Designing an antibody Fv against a putative pre-16S rRNA nuclease

The target is the putative pre-16S rRNA nuclease of Levilactobacillus brevis (residues written without a prefix): MKLMGLDVGSRTVGVAVSDALGWTAQGVEIIRINEDEEQFGLDRVGELIASHDVQGFVVGLPKNMNNSLGPRAEASKRYGDMLTARFNLPVDFEDERLTTVEAERMLVEQADTSRRKRKQVIDKLAAGLILQNYLDRHGKLTREK

The starting Fv (H: for heavy chain, L: for light chain, each numbered sequentially) is: VH: EVQLQQSGPELVQPGASVKISCKTSGYFVLNDIIHWVKQSHGKSLEWIGGIFPKRDRTSYKQSFKDKATLTVDKSSSTAYMELNSLTSEDSAVYYCATGNFAYWGQGTLVTVSA VL: DILLTQSPAILSVSPGERVSFSCRASQSVSAELHWFQQRINGSPRLLIEYASTLKSGIPSRFSGSGSGTDFTLTINSVESEDIADYYCQQDYSVPYTFGSGTKLEIK

Predicted starting complex, target first:
């Protein structure tokens, strides 16, 4: 059972997929979108679902520090609703507050690249880290006996 | 630069055990899967299993579950595969690989003699 | 287990020729099929991941195509350094499996 991780922004959607063991996640694509023009990249998400046989989604949820939902978190939840409506697959959310601190630390320590020079690489890695932290906490694909 | 350095060739008798090492450098291997692969002479590659050190998880192909044991020494970033109860059918080159098979060790020849 | 059948077992071509390697899966693997090169006495080298994505550092004469059950690796203009065995591999489901291999020879 393969999962797709999504880092939803206003201009891009970062996409990651899990491995067949359900242990690791890897970023696979940055989809360009335009939220203001209601271009959400769902056709491309559908193509990636098919090519990777995705059976569920994990969407990053960037909550405010006081645990409230800001505009970006509300946008991410709406994106999740679109995924459910379009593809009829389950959607879970990963709280990015805990994930974002770990992701920034790992990107600094793992990637030997300048932030400005490799923004697309960093965005792709962010989706991978969202999904990776979800897999680490839930372990659903690796709990079979 | 990522390097996987395996231990040297082994000549062993039937019924013995062998432990192959795979030392990694230039890569944070503890947050990735280390796979082991068998290649018998003149034959294709066969996946043995994988180990994920971050979560202490292992998976084995069914035919290897009683043959192979995968471990990792996290302090030295060294993976190990132990093969037990060796027979002539275990004579092969054995590889470790990581980075979704982007990085491979040089291979370890195991020869089981009568 | 997903069986990967490669054909032909041996390809013998002249330098500069275009060559194609076939890999057929016993069931769909979506696009989760990868191609490896193995030179004599060498370790496998990842060429193509996810059916068609060329790995960094691999010459552009290599390409891949296909999805589902039928996959093709192509060398547009064969060079002498391409003498090797070629394997497809799926990581769609556990256990991961490799194809039977195709040996490339240069006349």
């Amino acid at each position: 059972m393969k999962l797709m991780g999504l880092d939803v922004g206003s201009r891009t959607v970062g996409v990651a997929v899990s491995d067949a063991l359900g242990w690791t996640a890897q970023g696979v694509e940055i989809i360009r979108i335009n939220e203001d023009e209601e271009q959400f990249g769902l056709d491309r998400v559908g193509e990636l679902i098919a090519s990777h046989d995705v059976q569920g989604f994990v969407v990053g949820l960037p909550k405010n520090m006081n645990n409230s939902l800001g505009p970006r978190a509300e946008a991410s939840k709406r994106y999740g609703d679109m995924l459910t409506a379009r593809f009829n697959l389950p959607v879970d959310f990963e709280d990015e507050r805990l994930t974002t601190v770990e992701a920034e630390r790992m990107l600094v320590e793992q990637a030997d690249t300048s932030r400005r020079k490799r923004k697309q690489v960093i965005d792709k890695l962010a989706a991978g880290l969202i999904l990776q932290n979800y897999l680490d906490r839930h372990g659903k694909l690796t709990r079979e006996k | 630069e990522v390097q996987l350095q395996q231990s040297g060739p082994e000549l062993v008798q039937p019924g013995a055990s062998v432990k192959i090492s795979c030392k990694t450098s230039g890569y944070f291997v503890l947050n990735d899967i280390i796979h082991w692969v068998k290649q018998s002479h003149g034959k294709s590659l066969e996946w043995i299993g994988g180990i994920f050190p971050k979560r202490d998880r292992t998976s084995y192909k069914q035919s290897f579950k009683d043959k192979a044991t995968l471990t990792v020494d996290k302090s030295s970033s060294t993976a190990y595969m132990e093969l037990n109860s060796l027979t002539s059918e275990d004579s092969a080159v054995y590889y470790c690989a990581t980075g979704n098979f982007a990085y491979w060790g040089q291979g370890t020849l195991v020869t089981v003699s009568a | 287990d997903i069986l990967l059948t490669q054909s032909p077992a041996i390809l013998s071509v002249s330098p500069g020729e275009r060559v194609s390697f076939s890999c057929r899966a016993s069931q769909s693997v979506s696009a989760e099929l990868h191609w490896f090169q193995q030179r004599i006495n060498g370790s496998p080298r990842l060429l193509i991941e996810y059916a068609s994505t060329l790995k960094s550092g691999i010459p552009s004469r290599f390409s891949g195509s296909g999805s589902g059950t039928d996959f093709t690796l192509t060398i547009n203009s064969v060079e002498s350094e391409d003498i090797a065995d070629y394997y497809c591999q799926q990581d769609y489901s556990v256990p991961y499996t490799f194809g039977s291999g195709t040996k490339l020879e240069i006349k």

Every effect on binding described here is judged from computed structures of the complex, so neither the structures nor the outcomes are measured.

Round 1. Note on L:Y96H, in CDR-L3: predicted binding goes down relative to the starting design, our reference. The tyrosine rests against target A20, whereas the histidine variant cannot be placed on the target with confidence. A smaller, more polar ring may cover the alanine's methyl group less well, though without a reliable structure this is only an inference. L:Y96 stays.

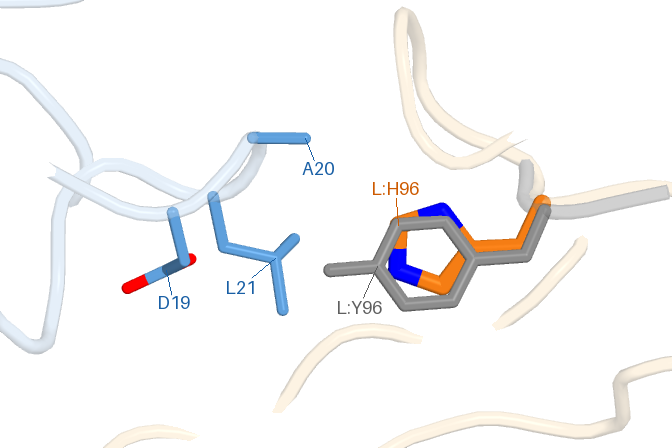
L:Y96H beside target D19, A20 and L21, with the old side chain in gray, the new one in orange and the target's residues in blue. In every panel, a dashed line is a polar contact in that particular model; only those that persist from model to model count as bonds in the text.

Round 2. Following H:F52H, in CDR-H2, the target is expected to be bound less well than by the reference. The phenylalanine lies against target W23 and T24, and with histidine the model finds no dependable binding arrangement. Tryptophan offers a broad nonpolar face, which probably suits a hydrocarbon ring better than a polar imidazole. The mutation is dropped.

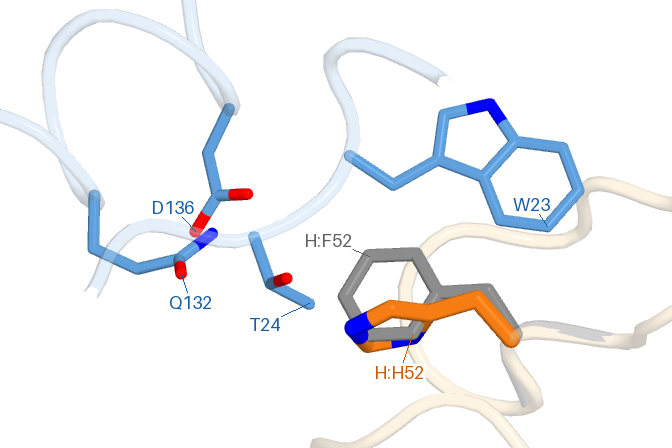
H:F52H, with the variant laid onto the earlier design's pose, alongside target W23, T24, Q132 and D136.

Round 3. The H:F28I variant, altered in CDR-H1, shows essentially unchanged predicted binding. Neither phenylalanine nor isoleucine keeps a lasting contact with the target, so exchanging one hydrophobic shape for another presumably matters little to the interface. The reference keeps H:F28.

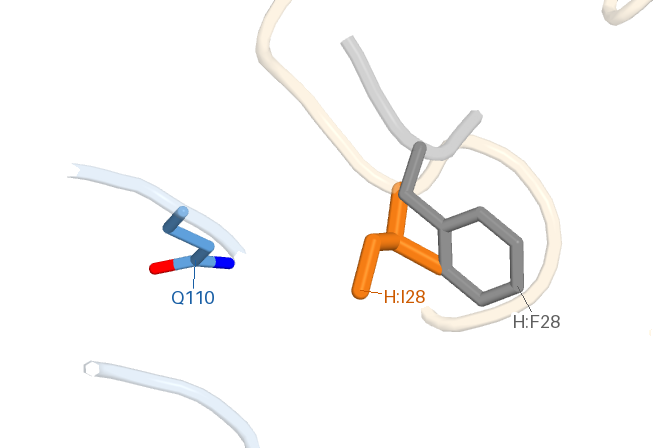
H:F28I, drawn with target Q110.

Round 4. Under L:Y96E, the modelled affinity of this binder moves downward. As with histidine, the contact with target A20 gives way to a complex too uncertain to interpret. Glutamate removes the aromatic surface and would bring a negative charge toward a loop that already carries target D19. Loss of the tyrosine's packing is the simpler inference, since it covers both replacements. Tyrosine is retained.

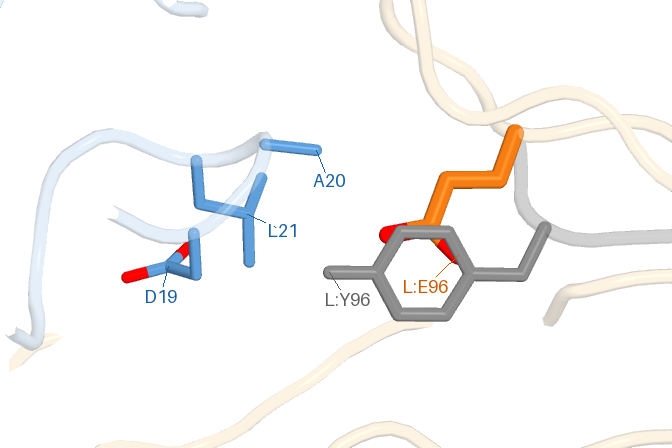
L:Y96E with target D19, A20 and L21.

Round 5. Note on L:Y92H, in CDR-L3: predicted binding goes up sharply. The tyrosine both leans on target D53 and hydrogen-bonds to it, while the histidine keeps only the packing. Nearby, L:E32 trades its hydrogen bond to target H52 for a packing contact, and L:S30 loses its hydrogen bond to the backbone of target A50. The gain therefore comes despite lost hydrogen bonds. Such bonds are often worth little at an exposed surface, where water can supply them too, and the smaller ring may let the light-chain loops settle more comfortably. This variant becomes the reference.

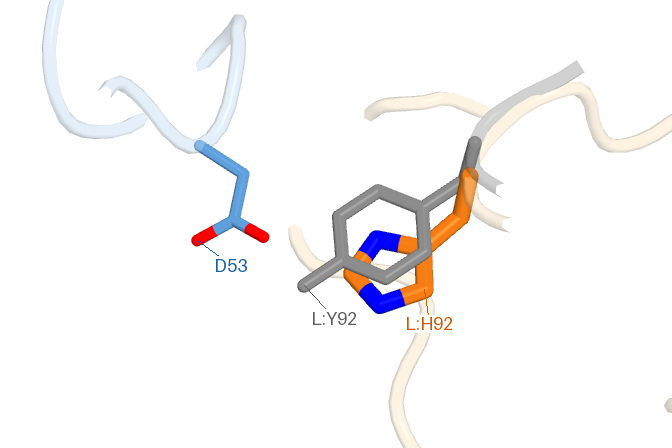
L:Y92H with target D53.

Round 6. Following L:S30A, in CDR-L1, the target is predicted to be bound better than by the reference. Serine and alanine alike only graze target A50, S51 and D53, so the contacts do not explain the gain. One possibility is that the hydroxyl, having lost its bond to target A50, costs something to strip of water and gives nothing back. L:A30 is carried forward together with L:H92.

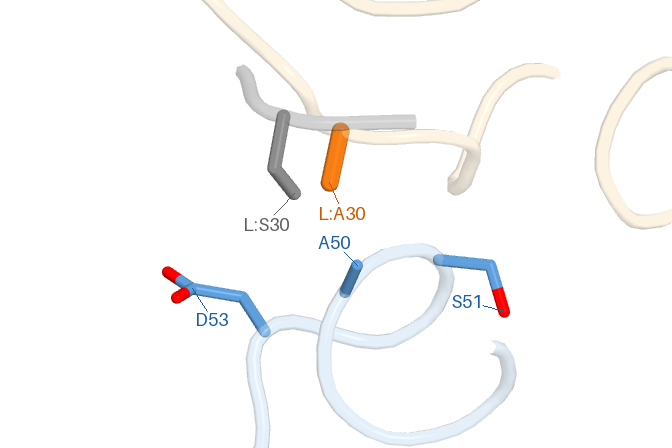
L:S30A with target A50, S51 and D53.

Round 7. The L:V94T variant, altered in CDR-L3, shows about the same computed binding as the reference. Valine sits against target A20 and L21, and threonine holds on to L21 alone. The two side chains have nearly the same branched shape, with a hydroxyl standing in for a methyl, which may be why the exchange is tolerated. L:V94 remains.

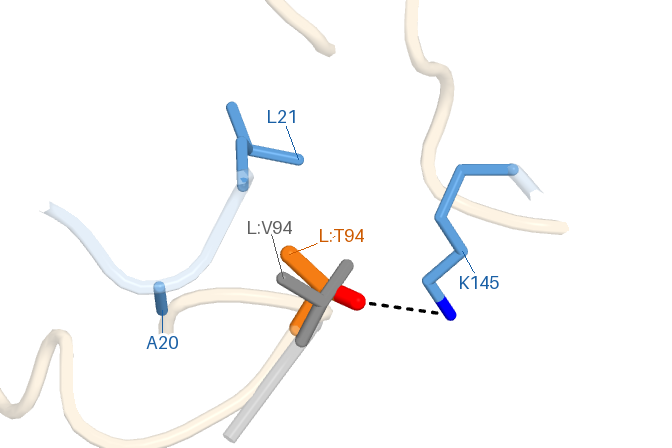
L:V94T with target A20, L21 and K145.

Round 8. Under L:H92Y, which restores the starting residue, predicted affinity moves downward. The hydrogen bond to target D53 returns, as does the one from L:E32 to target H52, and L:Y50 gains another to target Q26. In exchange, L:E32 no longer packs against target H52, L:V94 leaves target A20, and H:R57 loses a hydrogen bond that it makes to the backbone of target G139 in the reference. These scattered changes suggest that the residue at this position influences how the whole Fv sits. The comparison favors histidine in both directions, and L:H92 is kept.

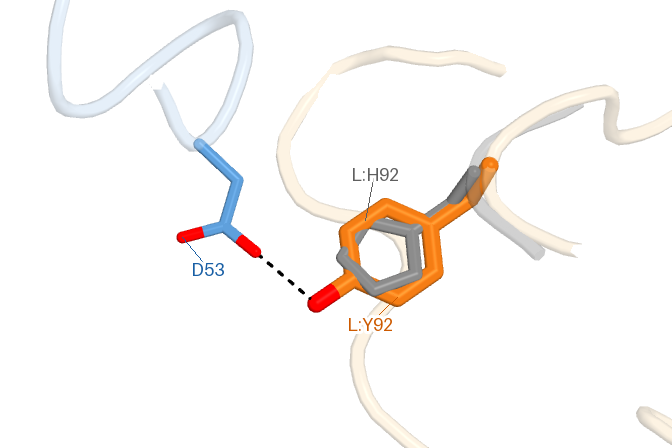
L:H92Y with target D53.

Round 9. Note on L:A31T, in CDR-L1: predicted binding goes down steeply. The alanine nestles against S51, in a target helix, and the two residues share a backbone-to-backbone hydrogen bond. Threonine preserves both contacts and adds a hydrogen bond to the same backbone. However, the packing of L:E32 against target H52 disappears, along with the bond from H:R57 to target G139. Where two backbones come this close, a branched side chain may fit only by shifting its surroundings. The reference is unchanged.

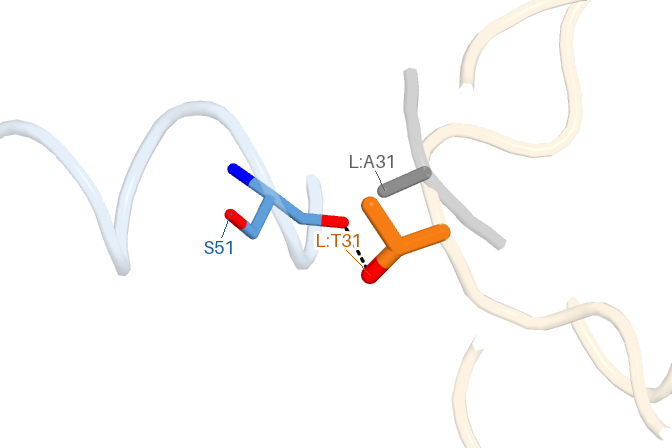
L:A31T with target S51.

Round 10. Following H:I33K, in CDR-H1, the target is expected to be bound more weakly than by the reference. Isoleucine presses against target W23 and T24. Lysine still reaches both, and it adds packing and a salt bridge with target D19 and a hydrogen bond to T24. Elsewhere, L:Y96 comes away from target A20 and H:R57 loses its bond to target G139. The new polar contacts probably fail to repay those losses and the cost of bringing a charge into a largely nonpolar patch. H:I33 stays.

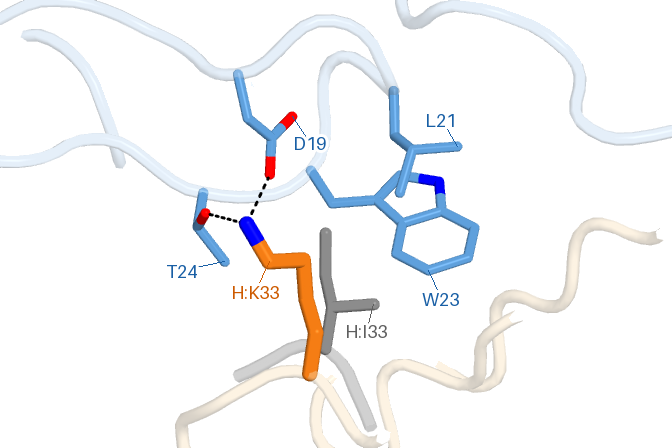
H:I33K with target D19, L21, W23 and T24.

Round 11. The H:G50D variant, altered in CDR-H2, shows greatly reduced binding in the prediction. Glycine only brushes target W23, and the aspartate variant yields no trustworthy placement. A residue with little contact can still matter for the room it leaves: aspartate likely adds both bulk and charge beside the tryptophan, where neither is easily accommodated. Glycine is retained.

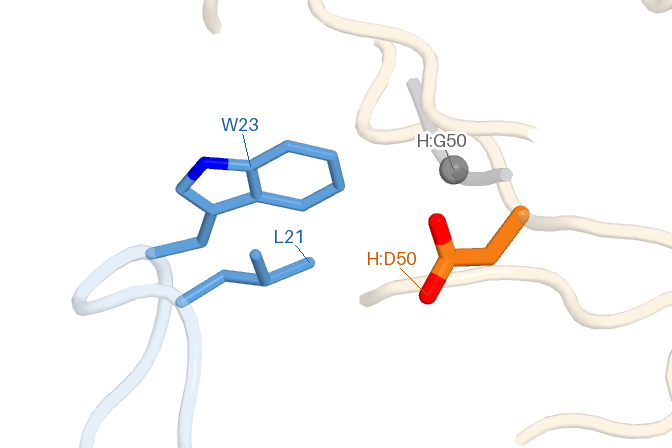
H:G50D with target L21 and W23.

Round 12. Under L:D91S, in CDR-L3, the computed affinity moves upward. Aspartate makes only glancing contact with target A20, and serine is similarly marginal against target K2 and A20, so no clear new interaction accounts for the gain. Removing a carboxylate that has no salt bridge to the target may lower the cost of excluding water from the interface. L:S91 joins L:A30 and L:H92 in the reference.

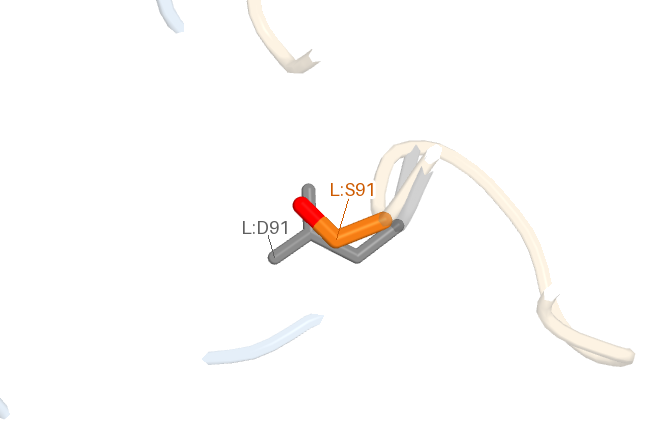
L:D91S, with no target residue near enough to be drawn.

Round 13. Note on L:Y96N: predicted binding goes down. Tyrosine covers target A20, while the shorter asparagine makes no persistent contact with the target. Histidine, glutamate and asparagine differ in charge, yet each falls short of tyrosine, which points to the reach and surface of the large ring as the useful features. L:Y96 is kept.

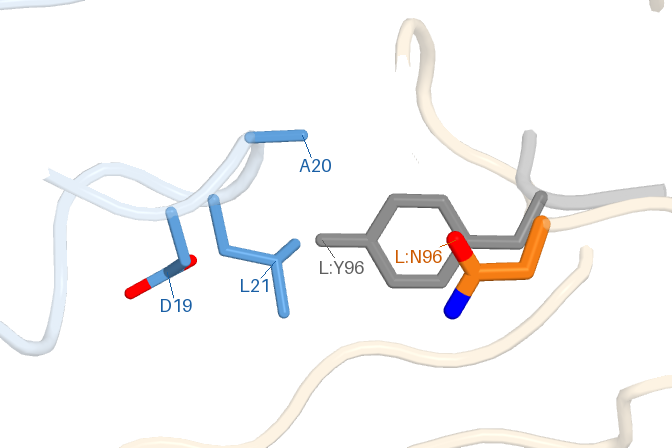
L:Y96N with target D19, A20 and L21.

Round 14. Following L:A31S, the target is predicted to be bound about as well as by the reference. Serine keeps the backbone hydrogen bond and the packing with target S51, just as alanine does. Since a hydroxyl is tolerated here, threonine's large penalty in round 9 more plausibly comes from its extra methyl branch than from its polarity. The reference keeps L:A31.

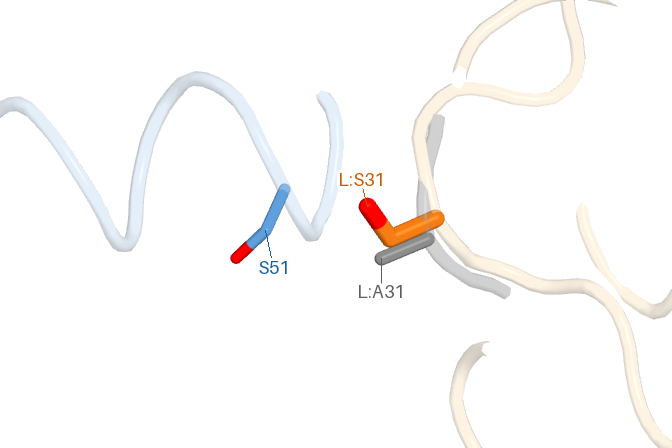
L:A31S with target S51.

The best design overall is the reference established in round 12, carrying L:S30A, L:D91S and L:Y92H: VH: EVQLQQSGPELVQPGASVKISCKTSGYFVLNDIIHWVKQSHGKSLEWIGGIFPKRDRTSYKQSFKDKATLTVDKSSSTAYMELNSLTSEDSAVYYCATGNFAYWGQGTLVTVSA VL: DILLTQSPAILSVSPGERVSFSCRASQSVAAELHWFQQRINGSPRLLIEYASTLKSGIPSRFSGSGSGTDFTLTINSVESEDIADYYCQQSHSVPYTFGSGTKLEIK

It is predicted to bind far better than the starting design, and its interface is modelled with moderate confidence.

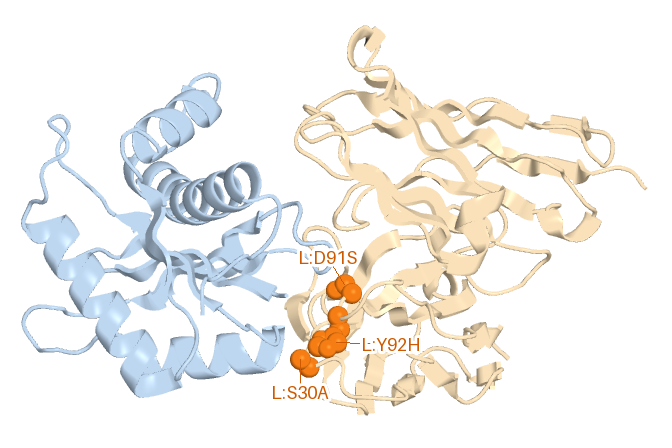
The whole final complex, with the target in pale blue, the binder in pale orange and the side chains that differ from the start as orange spheres.

The predictions favor a binder that covers the target loop from A20 to T24 with nonpolar and aromatic side chains. H:I33 and H:F52 lie against target W23 and T24, with H:R57 and H:S59 also flanking the tryptophan and H:G50 apparently leaving it room. Target A20 is best served by the large ring of L:Y96, while L:V94, against target A20 and L21, tolerates the similarly shaped threonine.

Around target S51, H52 and D53, the predictions favor compact light-chain residues: alanine over serine at L:30, alanine or serine at L:31, and histidine over tyrosine at L:92. At L:91, neutral serine is preferred to aspartate. The final model also has salt bridges from H:K54 and H:R55 to target D136 and from L:E32 to target K2, as well as L:Y50 against target H52, although no mutation tests what these contribute.

The changes to avoid, by these predictions, are lysine at H:33, aspartate at H:50, smaller polar replacements for H:F52 or L:Y96, and a branched residue such as threonine at L:31. An added hydrogen bond or salt bridge is not reason enough to keep a mutation: L:H92Y, L:A31T and H:I33K each gain polar contacts, lose packing elsewhere and lower the predicted binding.